User: The target is the Protein NPC2 homolog from Diprioninae. Where does this 93-residue minibinder sit on it?

Target: MMREIFAFSLVLVLASESAFATTVLKCGTNDPFPDSNTVKIANCGEPPCFLKKGTIVSVELKFKPTRNVNTLTTKATGALNGGFPQPFESVDGSNACDYIFDVSGSKVDCPLTKDTEYIYKRRFPISRKYPVTNVNVHWALVENNEDIACFEVPAQIKK

Starting binder: MKKLPIQIFVDEADLDGYDYQITFQDKKGEPVFKFIEESEDMIKFVIEVSKDYPDYEVLASANYWGDPDEILKILENARKRFEAAGITLTINN

In silico complex, binder last:
Amino acid sequence: MMREIFAFSLVLVLASESAFATTVLKCGTNDPFPDSNTVKIANCGEPPCFLKKGTIVSVELKFKPTRNVNTLTTKATGALNGGFPQPFESVDGSNACDYIFDVSGSKVDCPLTKDTEYIYKRRFPISRKYPVTNVNVHWALVENNEDIACFEVPAQIKK
Amino acid sequence: MKKLPIQIFVDEADLDGYDYQITFQDKKGEPVFKFIEESEDMIKFVIEVSKDYPDYEVLASANYWGDPDEILKILENARKRFEAAGITLTINN
């Protein structure tokens, strides 16, 4: 009974974590993100996503490169209340190759293989210095100024 | 021709008073984010930036996450100071 309850609880925890995809937009549009690039932002199903200052938000992005990828950089910005995009200094410019996993959950290194599914997993610290405001989050994985994967999501920075 | 903004955000500080964030795009196209803890310093900074960026729009968000009367008082004081310097403050409602 205890082992069965524990195993059932473990399955529920895993299913709970994988069951909450986030509704996001294609970069540069108001169009829904294609199903092939599933995004999971902690505690966010339907935008706006709430980003509490001083906390760490988990971001996951499932993607399938359309070409081989040798290098990968995170470009993460926020357009504060419709303004000019500001970098999220805690994550922007980081080496995204350090945060790539295969679908079995094993960490993988670049280069990434064309037409192979990968999962990007990143911890996103929310600075206490950011204003409490609406923000359009832009999150891209970039090689040589080409977007390998990209999503945008309406969010609100909270106290 | 949509003007580029100098945005002012006013937030309740952790302890006492208010924090101010000023954001704009500089002449090189780079983002500028300035964190300021005093309203007088925010006013002086915005006036100084506006001299270098006279065709930008000075825009404040009307976010009332603190005391709305106090925030309005701060923004009205800023508006008077900006007008004396030839700057129009738009409050986004």

Model: The site is mostly loops, spanning the target's Leu80 to Pro87 and Arg128 to Thr133, plus Lys53 and Lys159. Four binder strands lie against it. Nothing here has been assayed, so the structures and all effects on binding are a model's predictions.

User: Call the best design so far the parent. Does the Q7M+F9L+E12D mutant bind more tightly than the parent?

Model: No, it is predicted to bind far less tightly. On the parent's first strand, Gln7 hydrogen-bonds to the backbone of target Leu80 and Asn81, Phe9 rests against both and against Pro131 and Thr133, and Glu12 forms a salt bridge with target Lys159. The mutant cannot be placed reliably, and no single mutation can be blamed.

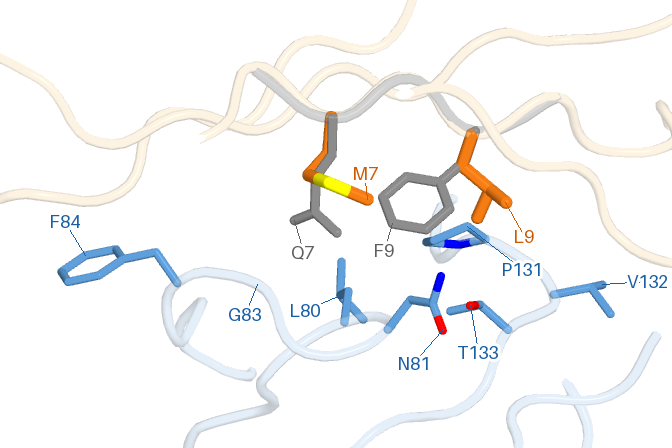
F9L and Q7M overlaid on the parent's pose, with old side chains gray, new ones orange, and target residues including Leu80, Asn81 and Pro131 blue. Only one of the repeated predictions is pictured each time, with dashes for its possible hydrogen bonds; the discussion ignores those that don't recur across predictions.

User: E30R+V32T+F35Y would impair recognition of the target. True?

Model: True, predicted recognition is severely impaired. On the parent's third strand, Glu30 grazes target Phe84, Val32 bonds through its backbone to target Gln86, and Phe35 leans on target Lys129. The mutant reverses a charge and adds two hydroxyls, but has no dependable pose to show which matters.

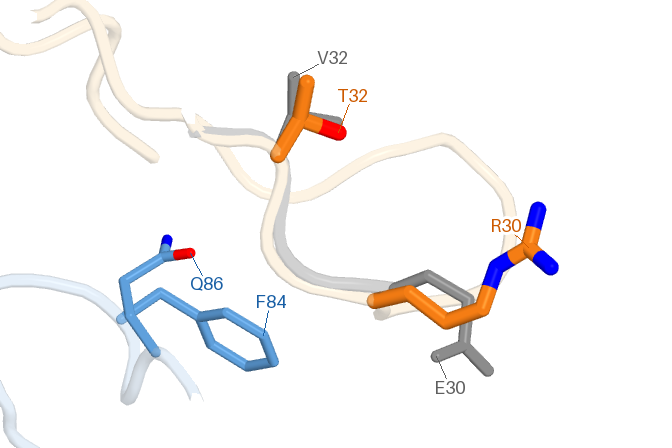
V32T and E30R on the parent's pose, beside target Phe84 and Gln86.

User: Is the interaction likely to be reinforced by D11E+Q25K+S61Q?

Model: No, the model has it badly undermined. The parent's Asp11 hydrogen-bonds to the backbone of target Val132, Gln25 lies against target Phe84, and Ser61 bonds to target Asn81. Longer side chains may overshoot these partners, though the mutant's placement is uncertain.

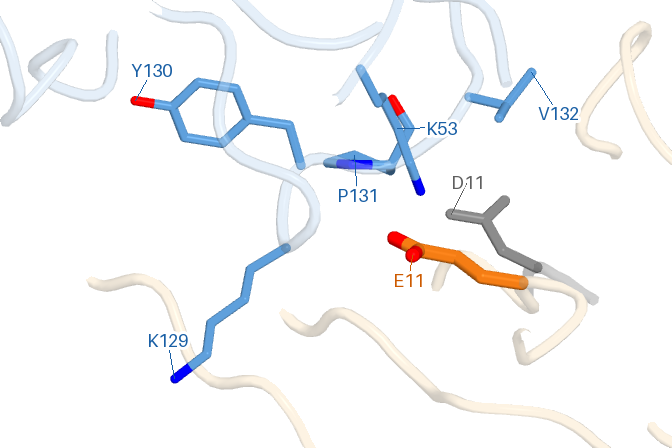
D11E on the parent's pose, near target Pro131 and Val132.

User: Would F9E+D11N+T23I be a gain or a loss for binding?

Model: A large predicted loss, with no trustworthy pose. The binder trades the Phe9 ring for a carboxylate, plausibly a poor match for nonpolar target Leu80 and Pro131. It also loses the charge of Asp11 and the hydroxyl of Thr23, which sits against target Gln86, so the cause may be shared.

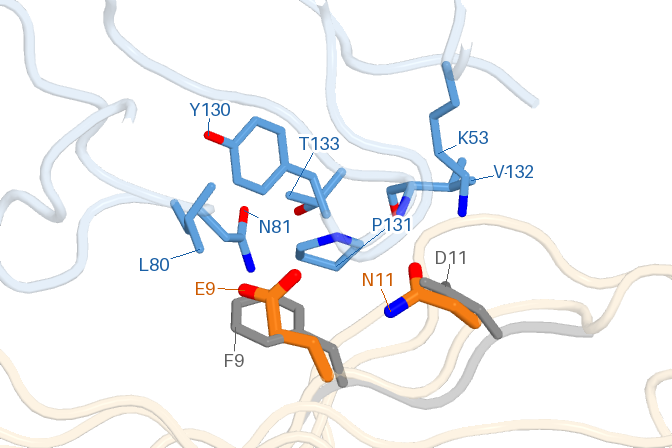
F9E and D11N on the parent's pose, with target Leu80, Pro131 and Val132.

User: Does the F35S mutant hold the target more tightly?

Model: No, much less tightly in the model. Binder Phe35 lies against target Lys129, whereas serine finds no lasting partner. Binder Leu4 and Phe33 gain contacts, but Gln7 loses its bond to target Asn81, Asp11 leaves target Pro131, and the Glu12 salt bridge breaks. A ring along the lysine's hydrocarbon stem may steady the wider interface.

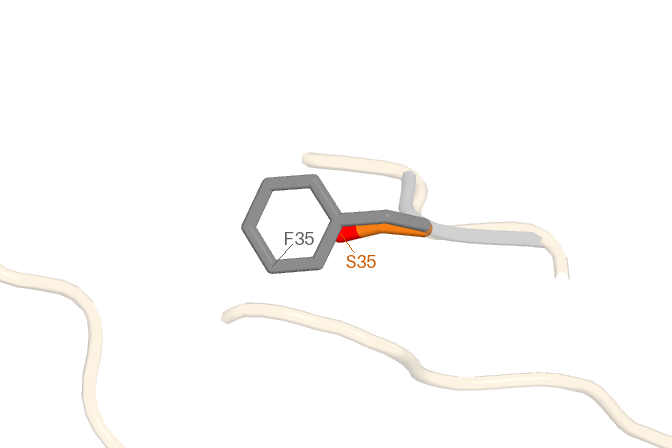
F35S, with the parent laid onto the mutant's pose and no target residue near enough to draw.

User: Is it true that F9H would impair recognition?

Model: Yes, predicted recognition falls sharply, and no clear pose emerges. Binder Phe9 spans both stretches of the site, touching target Leu80 and Pro131. Histidine is also aromatic, but smaller and more polar, which suggests that this spot needs a hydrophobic ring.

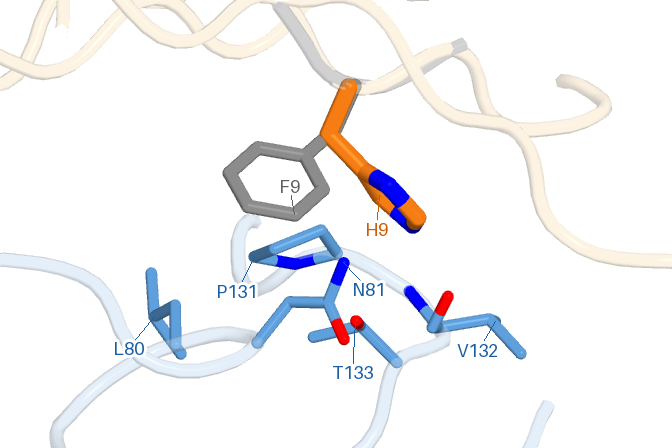
F9H on the parent's pose, among target Leu80, Asn81, Pro131 and Thr133.

User: Is W65Y likely to reinforce the interaction?

Model: Yes, it is predicted to, and this mutant becomes the parent. On the binder's fourth strand, Tyr65 meets target Val132 as tryptophan does. Target Asn81 now hydrogen-bonds to binder Asn63 instead of Gln7 and Ser61, and the Glu12 salt bridge disappears. The smaller ring may let the strands settle better, but the contacts do not clearly explain the gain.

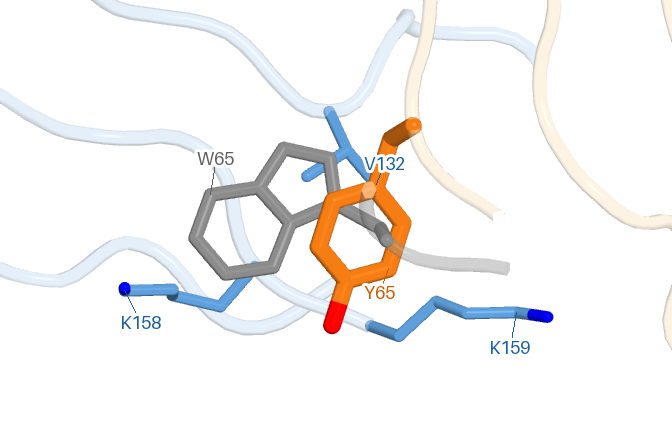
W65Y beside target Val132, Lys158 and Lys159.

User: Is D11L+P31L+N63H a gain or a loss?

Model: A heavy loss in computed binding. Leucine cannot reproduce the side-chain bond from binder Asp11 to target Val132. The mutant also replaces Pro31, which nestles against target Phe84, Gln86 and Pro87, and Asn63, the partner of target Asn81. Its own contacts remain unresolved.

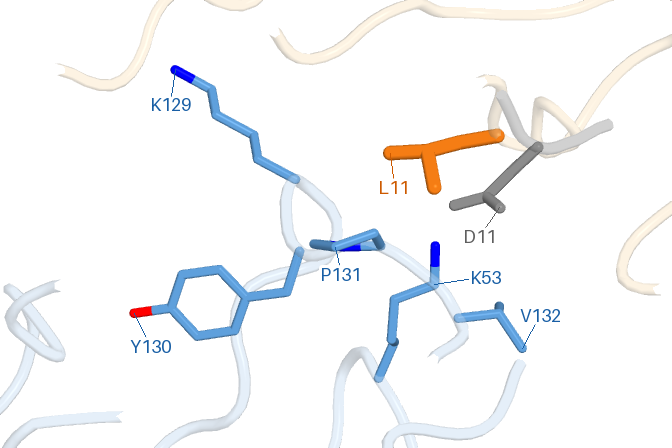
D11L on the parent's pose, facing target Pro131 and Val132.

User: Does Q7L+Q21S+F33M bind more tightly than the parent?

Model: No, modelled binding is far weaker. Binder Gln7 and Gln21 hydrogen-bond to the backbone of target Leu80 and Lys129 respectively, while leucine and serine only brush the surface. Met33 touches target Leu80 and Tyr130, where Phe33 touches Tyr130 and Pro131, and binder Asn63 loses its bond. The missing hydrogen bonds are a plausible cause, though none is isolated.

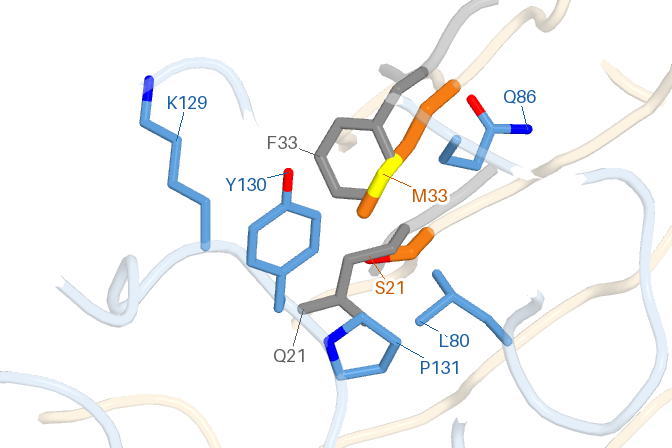
F33M and Q21S with target Leu80, Lys129, Tyr130 and Pro131.

User: F24I+P31W+F35E would impair recognition. True?

Model: True, it is expected to suffer greatly, and the mutant has no convincing pose. Binder Phe24 hardly reaches target Gln86, while tryptophan may be too bulky for the place Pro31 fills. Glu35 could in principle pair with target Lys129, but it gives up the ring that rests there.

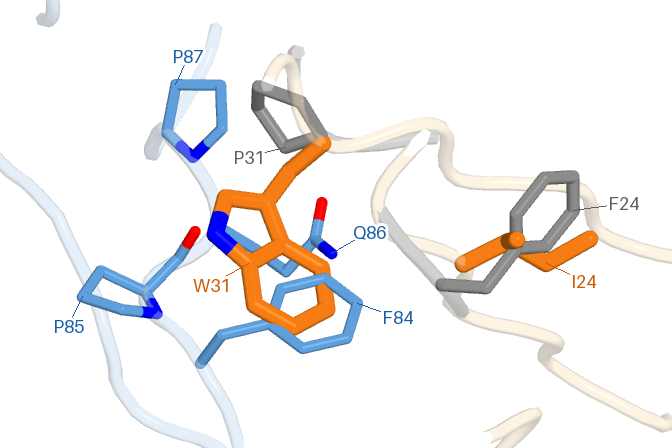
P31W and F24I on the parent's pose, along target Phe84 to Pro87.

User: Is the interaction likely to be strengthened by L15D+D16G+N63Y?

Model: Yes, the prediction is stronger, and all three mutations pass into the parent. Binder positions 15 and 16 have no stable target contact before or after. Tyr63 lies against target Asn81, replacing a hydrogen bond with a broader surface. That packing may help, or glycine may ease the turn into the second strand, but their effects cannot be separated.

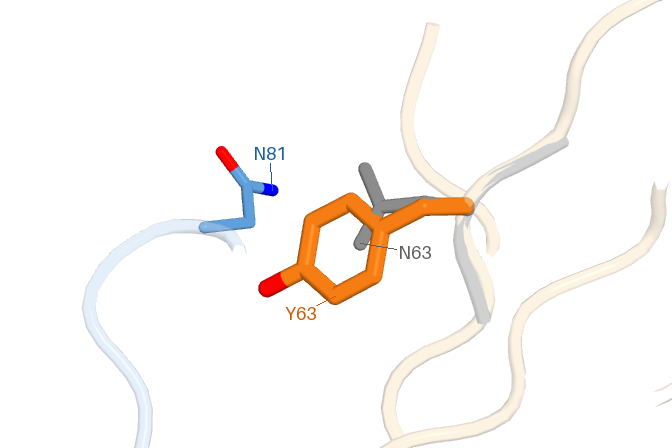
N63Y next to target Asn81.

User: Would F9Y+D14W+Q21W be a gain or a loss?

Model: A large loss, by prediction. Binder Tyr9 adds hydrogen bonds to target Leu80 and Asn81, and Trp21 spreads over target Lys129 to Pro131. However, the salt bridge from the parent's Asp14 to target Lys159 vanishes, and binder Phe33 leaves target Leu80 and Tyr130. The larger rings may make their contacts at a neighbour's expense.

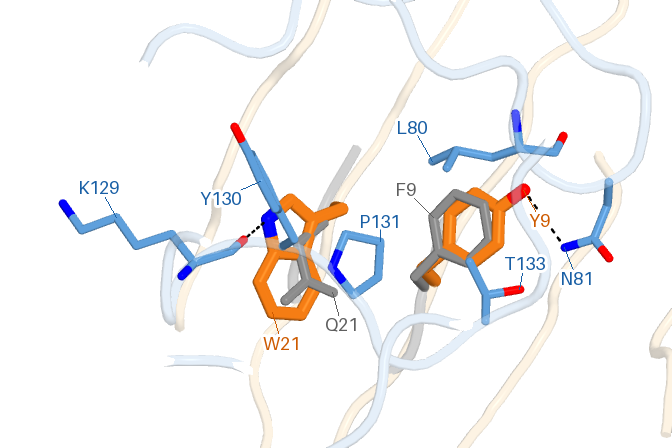
F9Y and Q21W with target Leu80, Asn81 and Lys129 to Pro131.

User: Does D11A+E12I+Q21V give a tighter binder?

Model: No, a much looser one is predicted. Binder Ala11 loses the hold on target Pro131 and Val132, and Ile12 only skims target Lys159, without the backbone bond. Val21 still touches target Pro131 but cannot bond to Lys129. Together, these nonpolar replacements seem to strip the anchors from this side of the interface.

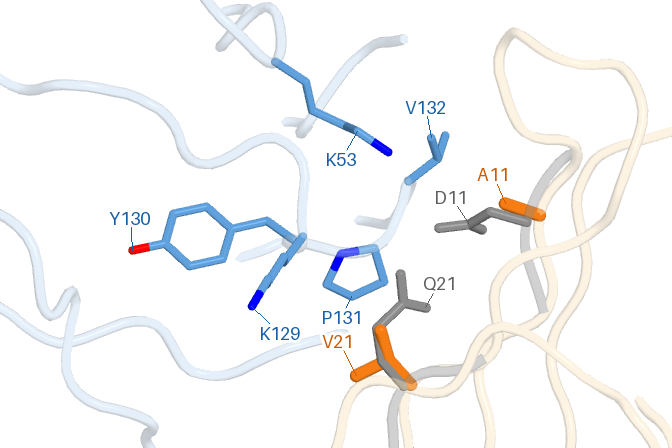
Q21V and D11A near target Lys129, Pro131 and Val132.

User: V32S would impair recognition. Is that true?

Model: Yes, predicted recognition is plainly worse, though not drastically. Binder Ser32 keeps the backbone bond to target Gln86, but Gln25 slips off target Phe84, and Pro31 off target Gln86 and Pro87. Valine favors a strand conformation, so it may hold those neighbours in place.

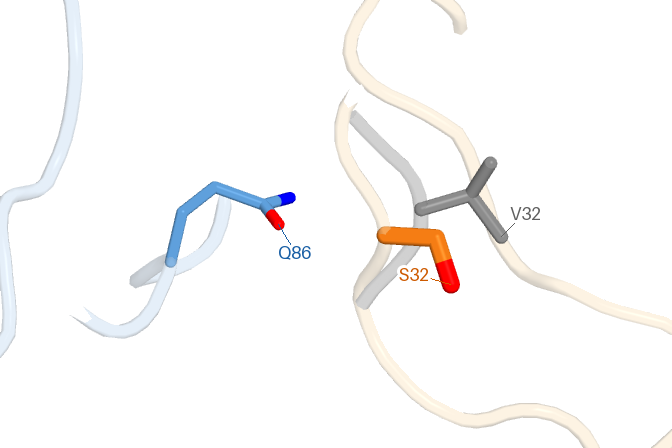
V32S beside target Gln86.

User: Is Q7V likely to reinforce the interaction?

Model: No, it greatly undermines the modelled interaction. Binder Gln7 reaches the backbone of target Leu80, while short, nonpolar valine makes no consistent contact. Binder Val32 also loses its bond to target Gln86, and Phe33 its contact with target Tyr130, suggesting that the glutamine helps align the whole sheet.

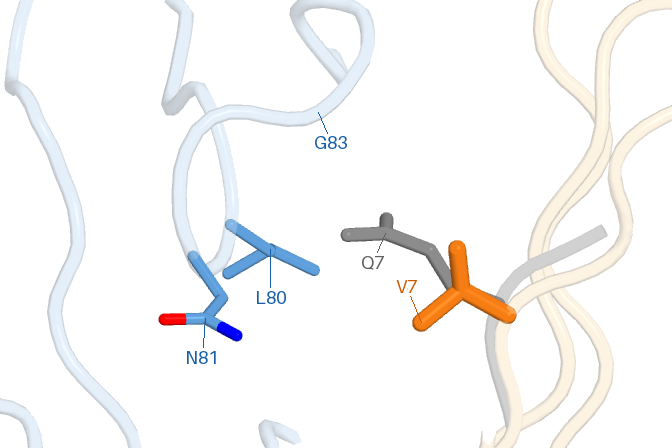
Q7V near target Leu80, Asn81 and Gly83.

User: Is F9W+T23L+N93R a gain or a loss for binding?

Model: A substantial predicted loss. Binder Trp9 keeps the partners of Phe9 and adds a hydrogen bond to target Thr133, Leu23 reaches target Phe84 as well as Gln86, and position 93 still has no steady partner. Yet binder Pro31, Val32 and Phe33 lose their links to target Phe84, Gln86 and Leu80 respectively. The added bulk may displace the third strand.

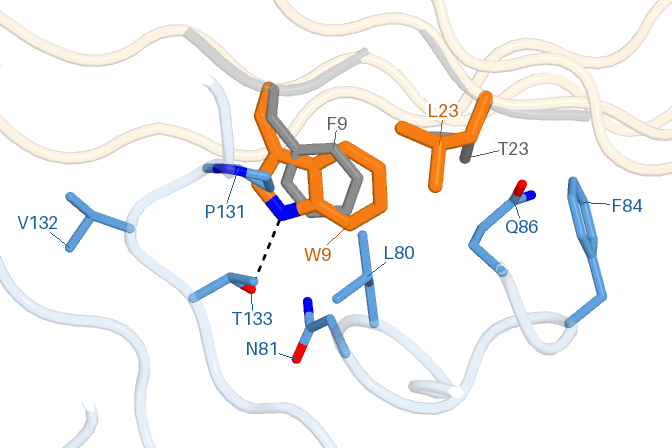
F9W and T23L with target Leu80, Phe84, Gln86 and Thr133.

User: Does Q7Y+Q25R+A78N bind more tightly than the parent?

Model: No, far less tightly according to the model, which finds no reliable pose. Tyrosine may not fit where binder Gln7 meets target Leu80, and arginine adds length and charge where Gln25 meets target Phe84. Binder Ala78 has no stable target contact, though asparagine could unsettle its helix.

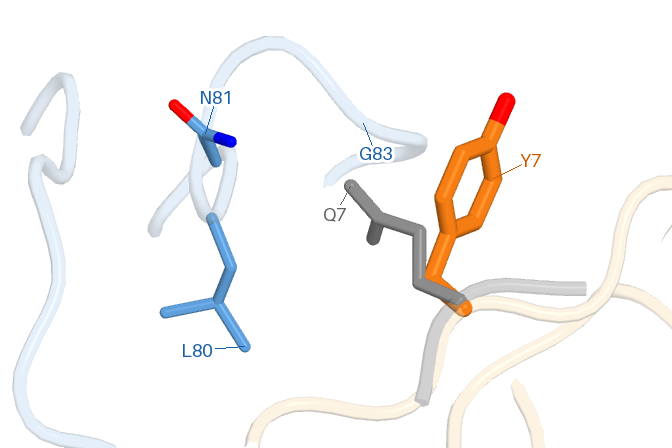
Q7Y on the parent's pose, by target Leu80, Asn81 and Gly83.

User: Which design ranks best overall?

Model: The one carrying L15D+D16G+N63Y+W65Y. Its predicted binding is far better than the start's, and its interface is modelled with confidence.

Best binder: MKKLPIQIFVDEADDGGYDYQITFQDKKGEPVFKFIEESEDMIKFVIEVSKDYPDYEVLASAYYYGDPDEILKILENARKRFEAAGITLTINN

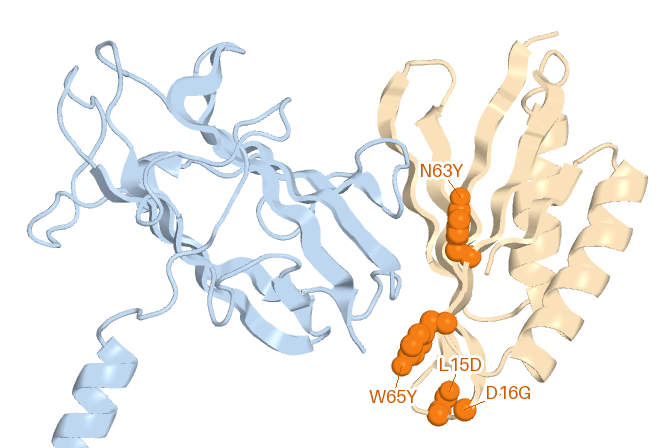
The final complex, with the target pale blue, the binder pale orange and side chains that differ from the start as orange spheres.

User: What does this target want from a binder?

Model: The predictions favor hydrophobic rings flanked by hydrogen bonds to the target's backbone. Binder Phe9 and Phe33 cover target Leu80 and Pro131, and Phe35 lies along target Lys129. Around them, binder Gln7, Asp11 and Gln21 reach the backbone of target Leu80, Val132 and Lys129. Compact Pro31 and strand-forming Val32 suit the target's Phe84 to Pro87 loop, Asp14 pairs with target Lys159, and Tyr63 and Tyr65 rest on target Asn81 and Val132.

Single mutations support the choices at binder positions 7, 9, 32, 35 and 65, while the rest are inferred from contacts and combined mutations. The predictions argue against polar replacements for the phenylalanines at 9 and 35, nonpolar replacements for the hydrogen-bonding side chains, and extra bulk that comes with lost contacts on the third strand.